User: The target is a GAF domain-containing protein from Silicimonas sp., possibly just one domain of it: MQSNVDRRTGWISRGNSTSLCSVVRDHVGPVSINDLSSREDLTGAIERRRYGAVSYLGAPVFGPHGEVAGVLAAMTSVVHCWSRRERELVSDHAFLLSEQIMLGAALQTLKLLSRERTAFSTIN

The starting binder is this nanobody: DVQLQASGGGSVQAGGSLRLSCVASQNTVSDITVGWYRQVPGSQRERVALIFRGLLFPAGSVEGRFTISRDNAKNSIYLQMNNLKPEDSAVYYCRAAEYDSYWGQGTQVTVSS

Predicted structure:
């Protein structure tokens, strides 16, 4: 669930660890890092420590009230210069996921009003 | 880089309306999150409304009263504020966020009871 998509409103990491998803959430915008080893402020990030990430590209996925409900991320184990096309691809998919969350919320409202069984569930 | 110019603040009686404008020097269409924030002294800036592509997200505290909109021809975003309350008094800032974050200068909104 959390490797490339974060659809939750809370933190993924535990204790004093910080995830790069929190960097995206606090920025409320895309984050592109070609070389994480040059970021001393991010040495504790779980993506570096647990997943061996050296490069990171993340975009926010918005929930129904404009909160960052998750982060769509791509990462590699080597230094990587994220191209314009790669950045646009991640941002486009983050937008599509945001639309799906909005649709899911609207369908839950319609379900409550119409008493229909939900055909939708939370998507991860 | 993006330069942002915010305007439209002022003083108004409770129940009144104001329209804030923010003009951007350029617009990178697909990746920019654009929004309005407000701040009272001693507090952190609070997000008031956000645009991401075609999605509009007013904050819950202002839902139904504030409307964010965009005019691509004028490189502008707007915040229409209706039914203003004294607690809406703050300095309002527009923001554009791609990989860097760009802020406009604040515009003061004062709502008297």

Where do they meet?

Expert: The site combines the target's helical residues H27, R87, E88, S91, D92, F95, S98, E99 and M102, strand residues S32 and F62, and loops V28–P30 and G63–E67. The binder's CDR2 covers the region around target F62 and F95, its CDR3 lies by target H27 and P30, and framework R47 hydrogen-bonds to the backbone of target G66. Numbering is sequential along each chain, not an antibody scheme. All structures and outcomes here come from computation, not experiment.

User: Would D31T with E98D make the binder better?

Expert: Probably, yes, and this variant becomes the incumbent, the best design so far. Binder position 31, in CDR1, has no persistent contact before or after. In CDR3, the shorter D98 keeps the backbone hydrogen bond to target H27. The contacts do not explain the predicted gain.

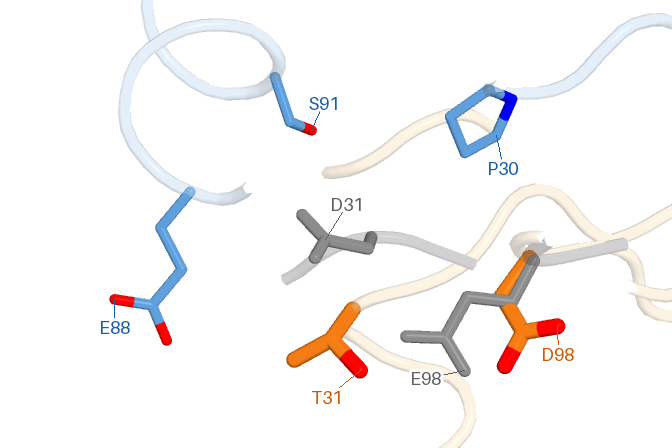
E98D and D31T near target P30, E88 and S91, with old side chains gray, new ones orange and target residues blue. The close-ups each come from a single predicted structure, whose polar contacts are dashed; only those that persist from model to model count as bonds in the text.

User: If F52Y and Y99P went into the binder, would the complex be more or less stable?

Expert: Much less stable, by prediction, with no reliable placement of the binder. In the incumbent, F52 rests against target F62 and F95, while Y99 spans target P30, V31, S32, L57 and R87. An added hydroxyl could disturb the first patch, and proline could distort CDR3.

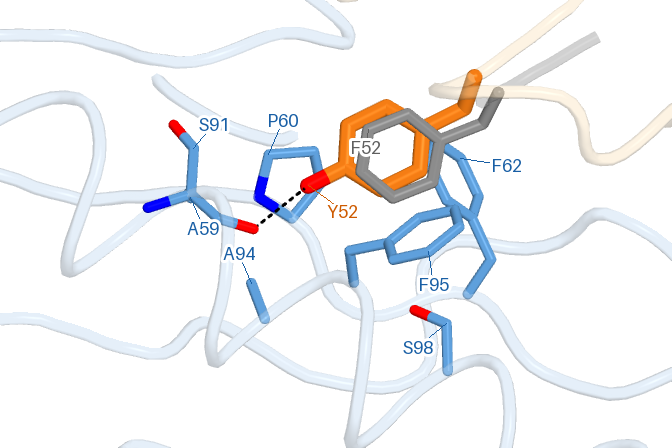
F52Y amid target residues including F62, S91 and F95.

User: How do L50Q and D100H alter the way the binder recognises the target?

Expert: Predicted recognition worsens. Binder Q50 still meets target F62, and H100 only grazes target H27, as the aspartate does. However, binder R47 loses its bond to target G66, and binder F57 leaves target P64. A polar amide may suit this hydrophobic spot less well than leucine.

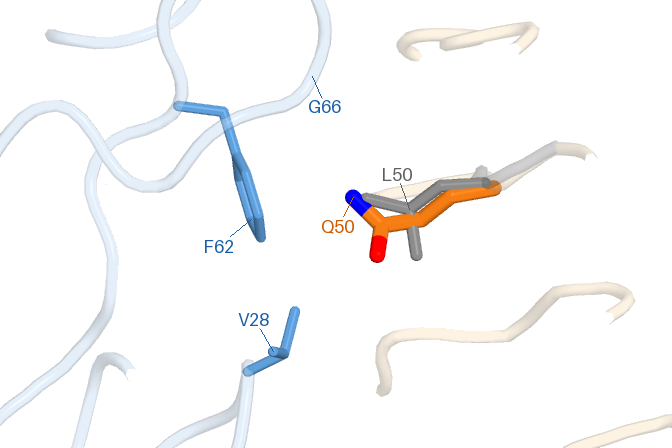
L50Q beside target V28, F62 and G66.

User: Do L50N and D98S make the association less stable?

Expert: Yes, far less stable in the model. Binder N50 gives up target F62 and merely brushes target V28, while S98 keeps the backbone bond to target H27. Binder R47 now leans on target G66, but binder F57 again loses target P64. A short, polar residue at 50 plausibly leaves F62 poorly covered.

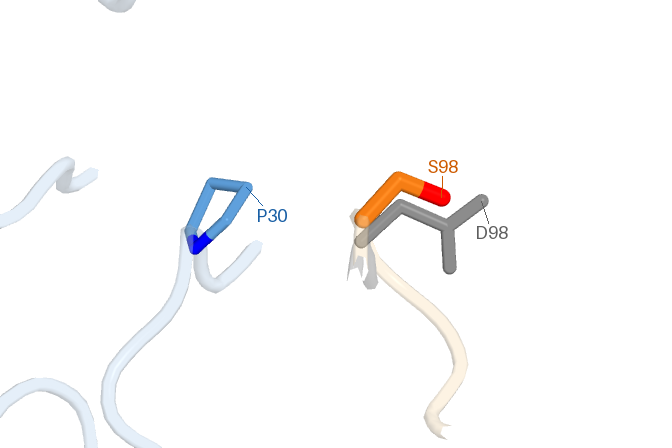
D98S near target P30.

User: Compared with the incumbent, does the version with D98I and Y99T have improved binding?

Expert: No, predicted binding declines sharply, and the model cannot settle on a pose. The incumbent uses these CDR3 positions for its backbone bond to target H27 and its broad contact around target P30 and S32. Neighbouring β-branched residues might reshape the loop, though neither can be blamed individually.

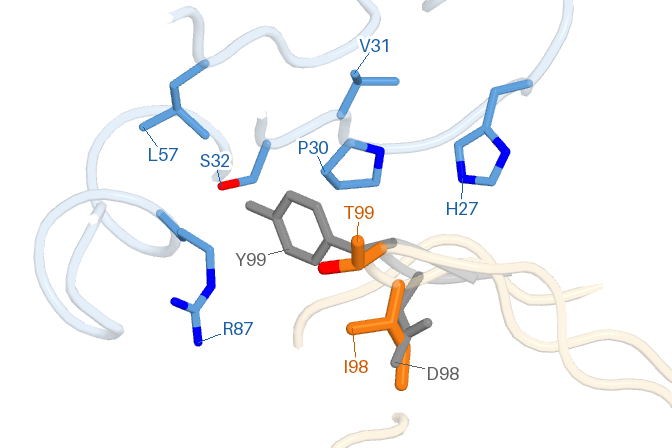
Y99T and D98I with target H27, P30, V31, S32, L57 and R87.

User: Would D98I with S101Y make the binder better?

Expert: Probably not; it looks much worse. Binder Y101 presses against target H27, which serine only skims, but I98 loses the backbone bond to that histidine and just brushes it and target P30. Binder F57 also leaves target P64. The added aromatic contact seems a poor exchange for the hydrogen bond.

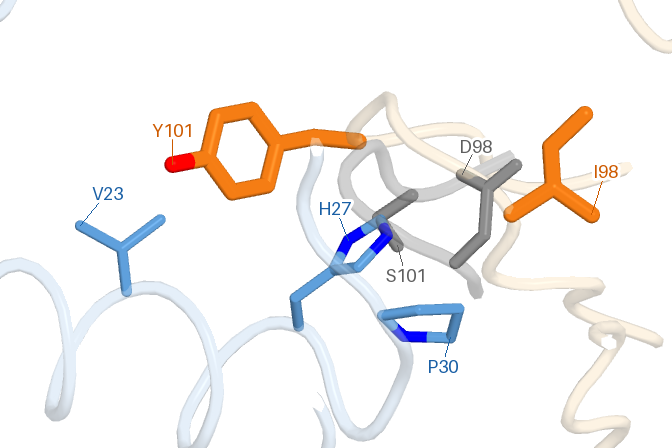
S101Y and D98I by target V23, H27 and P30, with the old binder laid onto the new pose.

User: With R53T and D98S, would the complex be more or less stable?

Expert: Less stable, the prediction says. Binder R53, in CDR2, hydrogen-bonds to target S91, forms a salt bridge with target D92 and lies against target F95. Short, uncharged threonine keeps only the F95 contact, a likely cause of the decline. Binder S98 retains its backbone bond to target H27, while binder F57 loses target P64.

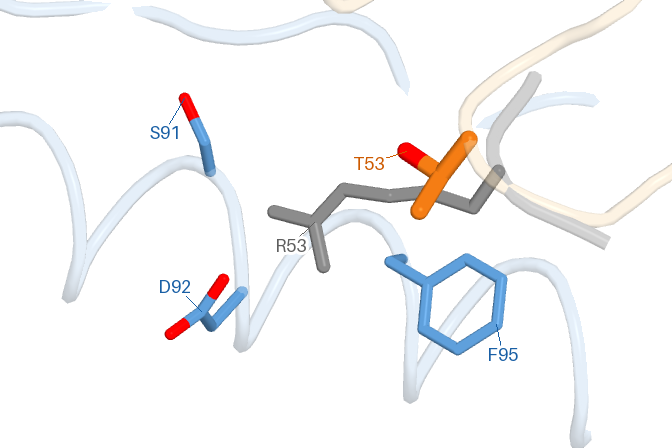
R53T facing target S91, D92 and F95.

User: How do T33S and D100I alter recognition?

Expert: It is predicted to worsen. Binder S33, in CDR1, gains a hydrogen bond to the backbone of target V28, which threonine only grazes here. Binder I100 stays marginal to target H27. Binder F52 picks up target P60 as binder F57 loses target P64. These contacts offer no clear explanation, but a new hydrogen bond evidently does not guarantee a gain.

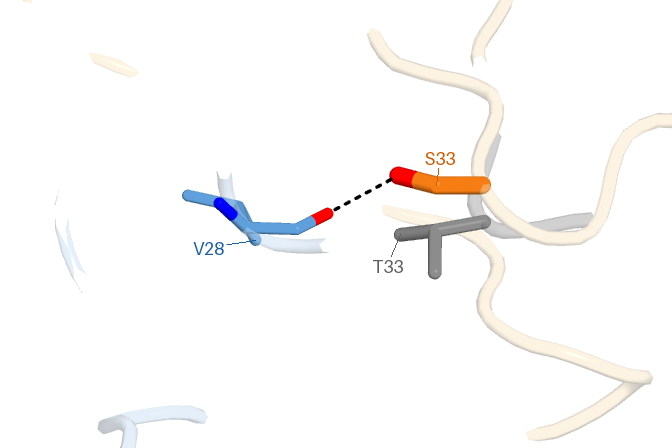
T33S next to target V28.

User: Do S30N, I32D and F52Y make the association less stable?

Expert: Yes, it is computed to be less stable, and the binder shifts. Its CDR1 positions 30 and 32 make no lasting contact either way. Binder Y52 keeps target F62 but trades F95 for G29, P30 and P60. Binder L55 moves from target S98 to F62, binder L50 loses F62, and binder R47 loses its bond to target G66. The hydroxyl may fit poorly between the target's phenylalanines.

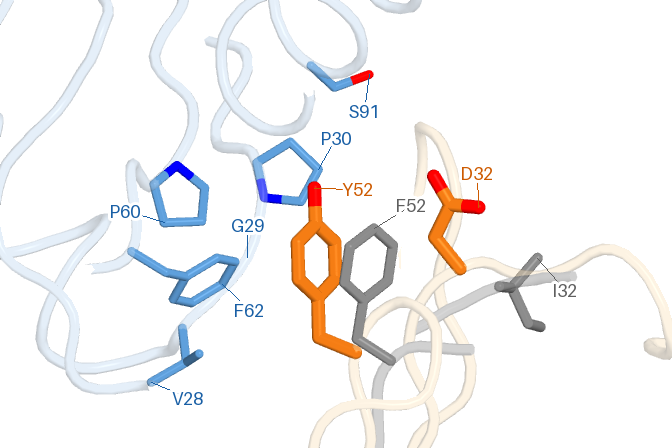
F52Y and I32D near target G29, P30, P60 and F62, with the old binder laid onto the new pose.

User: Does the version with G54S and Y99V bind better than the incumbent?

Expert: Yes, predicted binding improves, making this the new incumbent. Binder S54, in CDR2, brushes target E99 as well as F95. Binder V99 keeps only target S32 from tyrosine's broad footprint, while binder T31 now settles against target E88 and S91. A compact hydrophobic residue at 99 may let CDR1 sit closer, though the serine could also contribute.

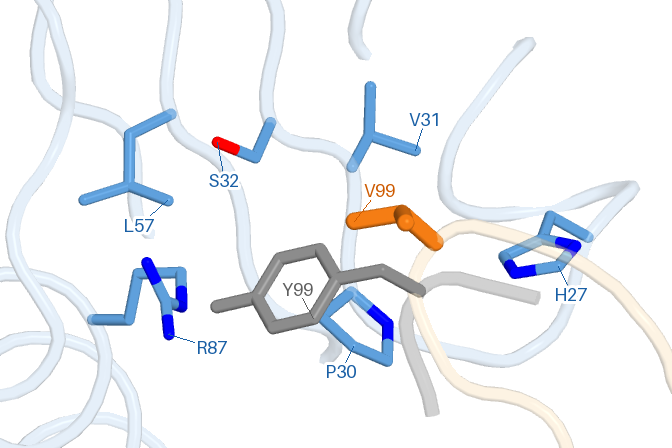
Y99V with target H27, P30, V31, S32, L57 and R87.

User: Would I32F, D100E and S101A make the binder better?

Expert: Probably, yes, and the incumbent takes on all three. Binder F32, like isoleucine, has no stable target contact, and E100 and A101 touch target H27 as lightly as their predecessors. Binder V99 moves from target S32 to P30. So small a change in contacts leaves the predicted gain unexplained.

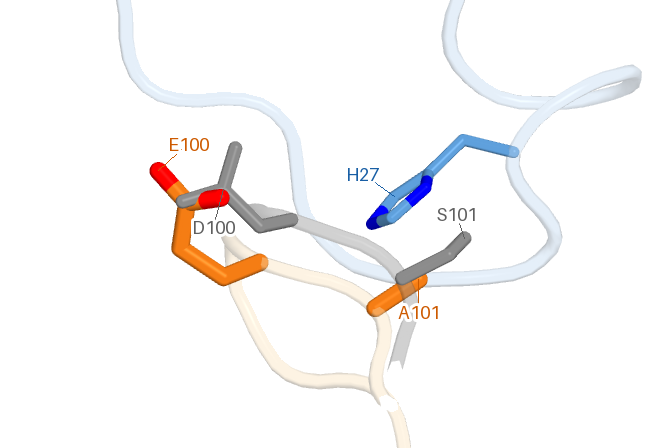
D100E and S101A near target H27.

User: If F52N and P58Y went in, would the complex be more or less stable?

Expert: Less stable, as modelled. Binder N52 keeps target F62 but loses F95, and CDR2 position 58 stays out of contact. Binder T31 loses target E88 and S91, and binder T33 loses the bond it makes in this incumbent to the backbone of target V28. Asparagine is probably too small and polar to bridge the two rings.

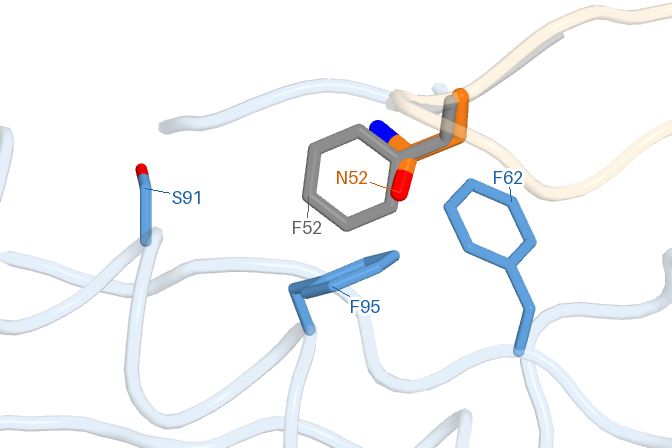
F52N with target F62, S91 and F95.

User: How do T31R, S54Y and F57E alter recognition?

Expert: It worsens greatly in the prediction. Binder F57 covers target F62, P64, H65, G66 and M102, whereas E57 keeps only G66. Binder R31 gives up target E88 and S91 and sits near the like-charged target R84. Binder Y54 gains firmer contact with target F95, but neighbouring R53 loses its bond to target S91 and its close fit against D92. Binder T33 slips from target F62 toward V28. Lost hydrophobic cover and charge repulsion may both matter.

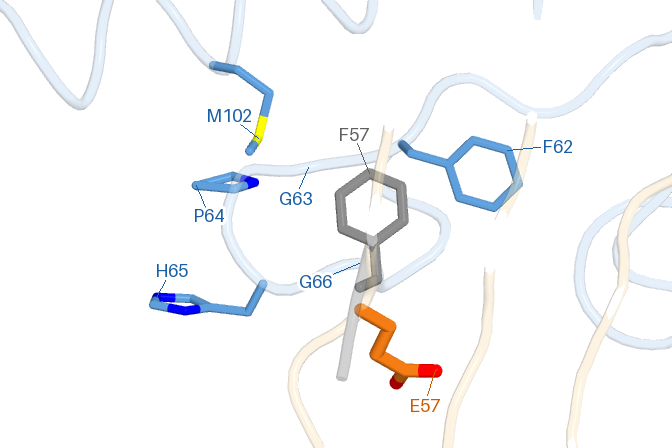
F57E beside target F62, the G63–G66 loop and M102.

User: Do T28L and S30R make the association less stable?

Expert: No, it is predicted to become more stable, and both replacements join the incumbent. Binder S30 only skims target S91, whereas R30 lies along target E88 and forms salt bridges with E88 and D92. Binder R53 adds a bond to the backbone of target S91. CDR1 position 28 remains out of contact, so the arginine's match to this acidic patch is the likelier cause.

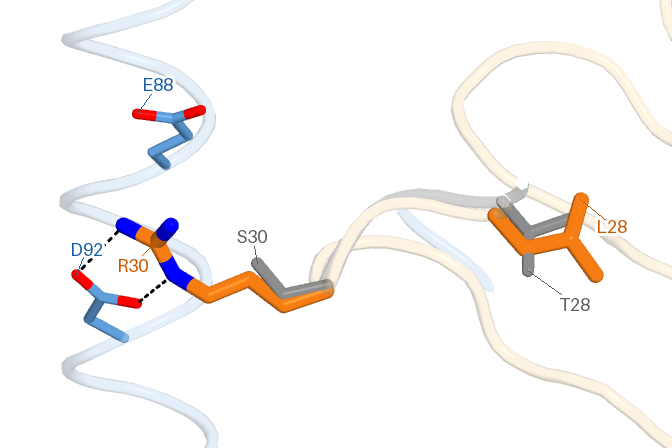
S30R and T28L with target E88 and D92.

User: Does the version with R30E and R53P have improved binding over the incumbent?

Expert: No, predicted binding falls steeply, and no trustworthy pose emerges. Both binder arginines that pair with target D92 are gone, including the one bonding to target S91. Glutamate would be expected to repel the acidic patch, and proline can donate no hydrogen bond and may strain CDR2.

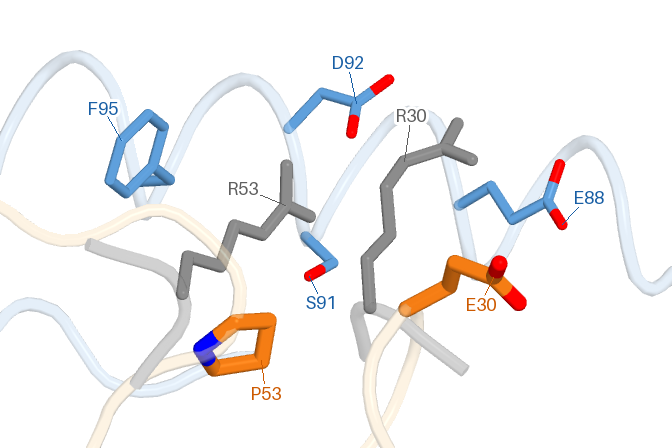
R53P and R30E by target E88, S91, D92 and F95, with the variant laid onto the earlier design's pose.

User: Would R30S, T33P and L56I make the binder better?

Expert: Probably not; it looks worse. Binder S30 loses the salt bridges to target E88 and D92. Binder P33 touches target G29 and F62 but forfeits the backbone bond to V28, and CDR2 position 56 stays out of contact. Binder L50 loses target V28, and binder R53 its bond to the target S91 backbone. New contacts from binder N27, T31 and F32, to target R84, S91 and P30 respectively, apparently do not compensate.

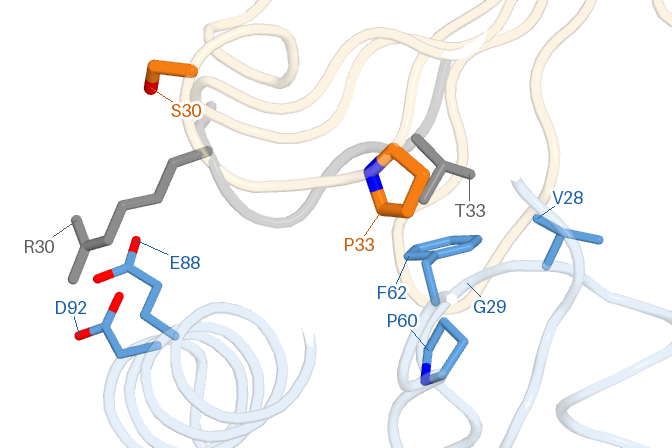
T33P and R30S with target residues including V28, G29, F62, E88 and D92.

User: Which design comes out best overall?

Expert: The incumbent carrying T28L, S30R, D31T, I32F, G54S, E98D, Y99V, D100E and S101A. It is predicted to bind far better than the start, with a confidently modelled interface: DVQLQASGGGSVQAGGSLRLSCVASQNLVRTFTVGWYRQVPGSQRERVALIFRSLLFPAGSVEGRFTISRDNAKNSIYLQMNNLKPEDSAVYYCRAADVEAYWGQGTQVTVSS

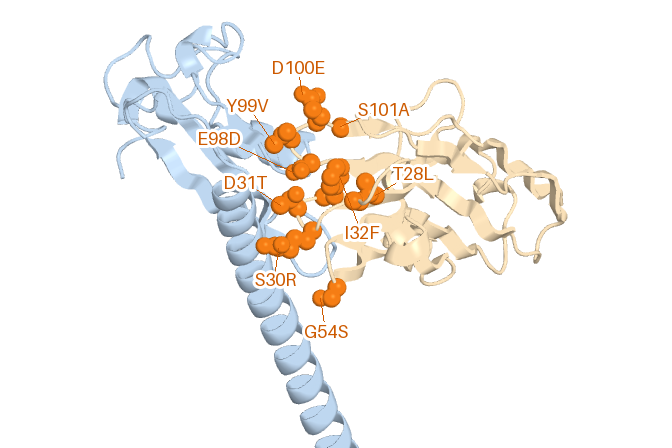
The final complex, with the target pale blue, the binder pale orange and side chains that differ from the start as orange spheres.

User: What does this target want from a binder?

Expert: The predictions favor hydrophobic cover for target F62, F95 and their surroundings, supplied by binder L50, F52, L55 and F57. At target E88, S91 and D92, they favor long, positive side chains at binder 30 and 53, with a small threonine at 31. Hydrogen bonds complete the interface: binder T33 and R47 to the backbones of target V28 and G66, and binder R95 and the D98 backbone to target H27. A compact valine suffices at binder 99.

They disfavor polar or charged replacements at binder 50, 52 and 57, loss of either arginine facing target D92, arginine at 31, serine or isoleucine at 98, and proline at 33, 53 or 99. Every variant combines replacements, so these preferences for individual positions remain inferences.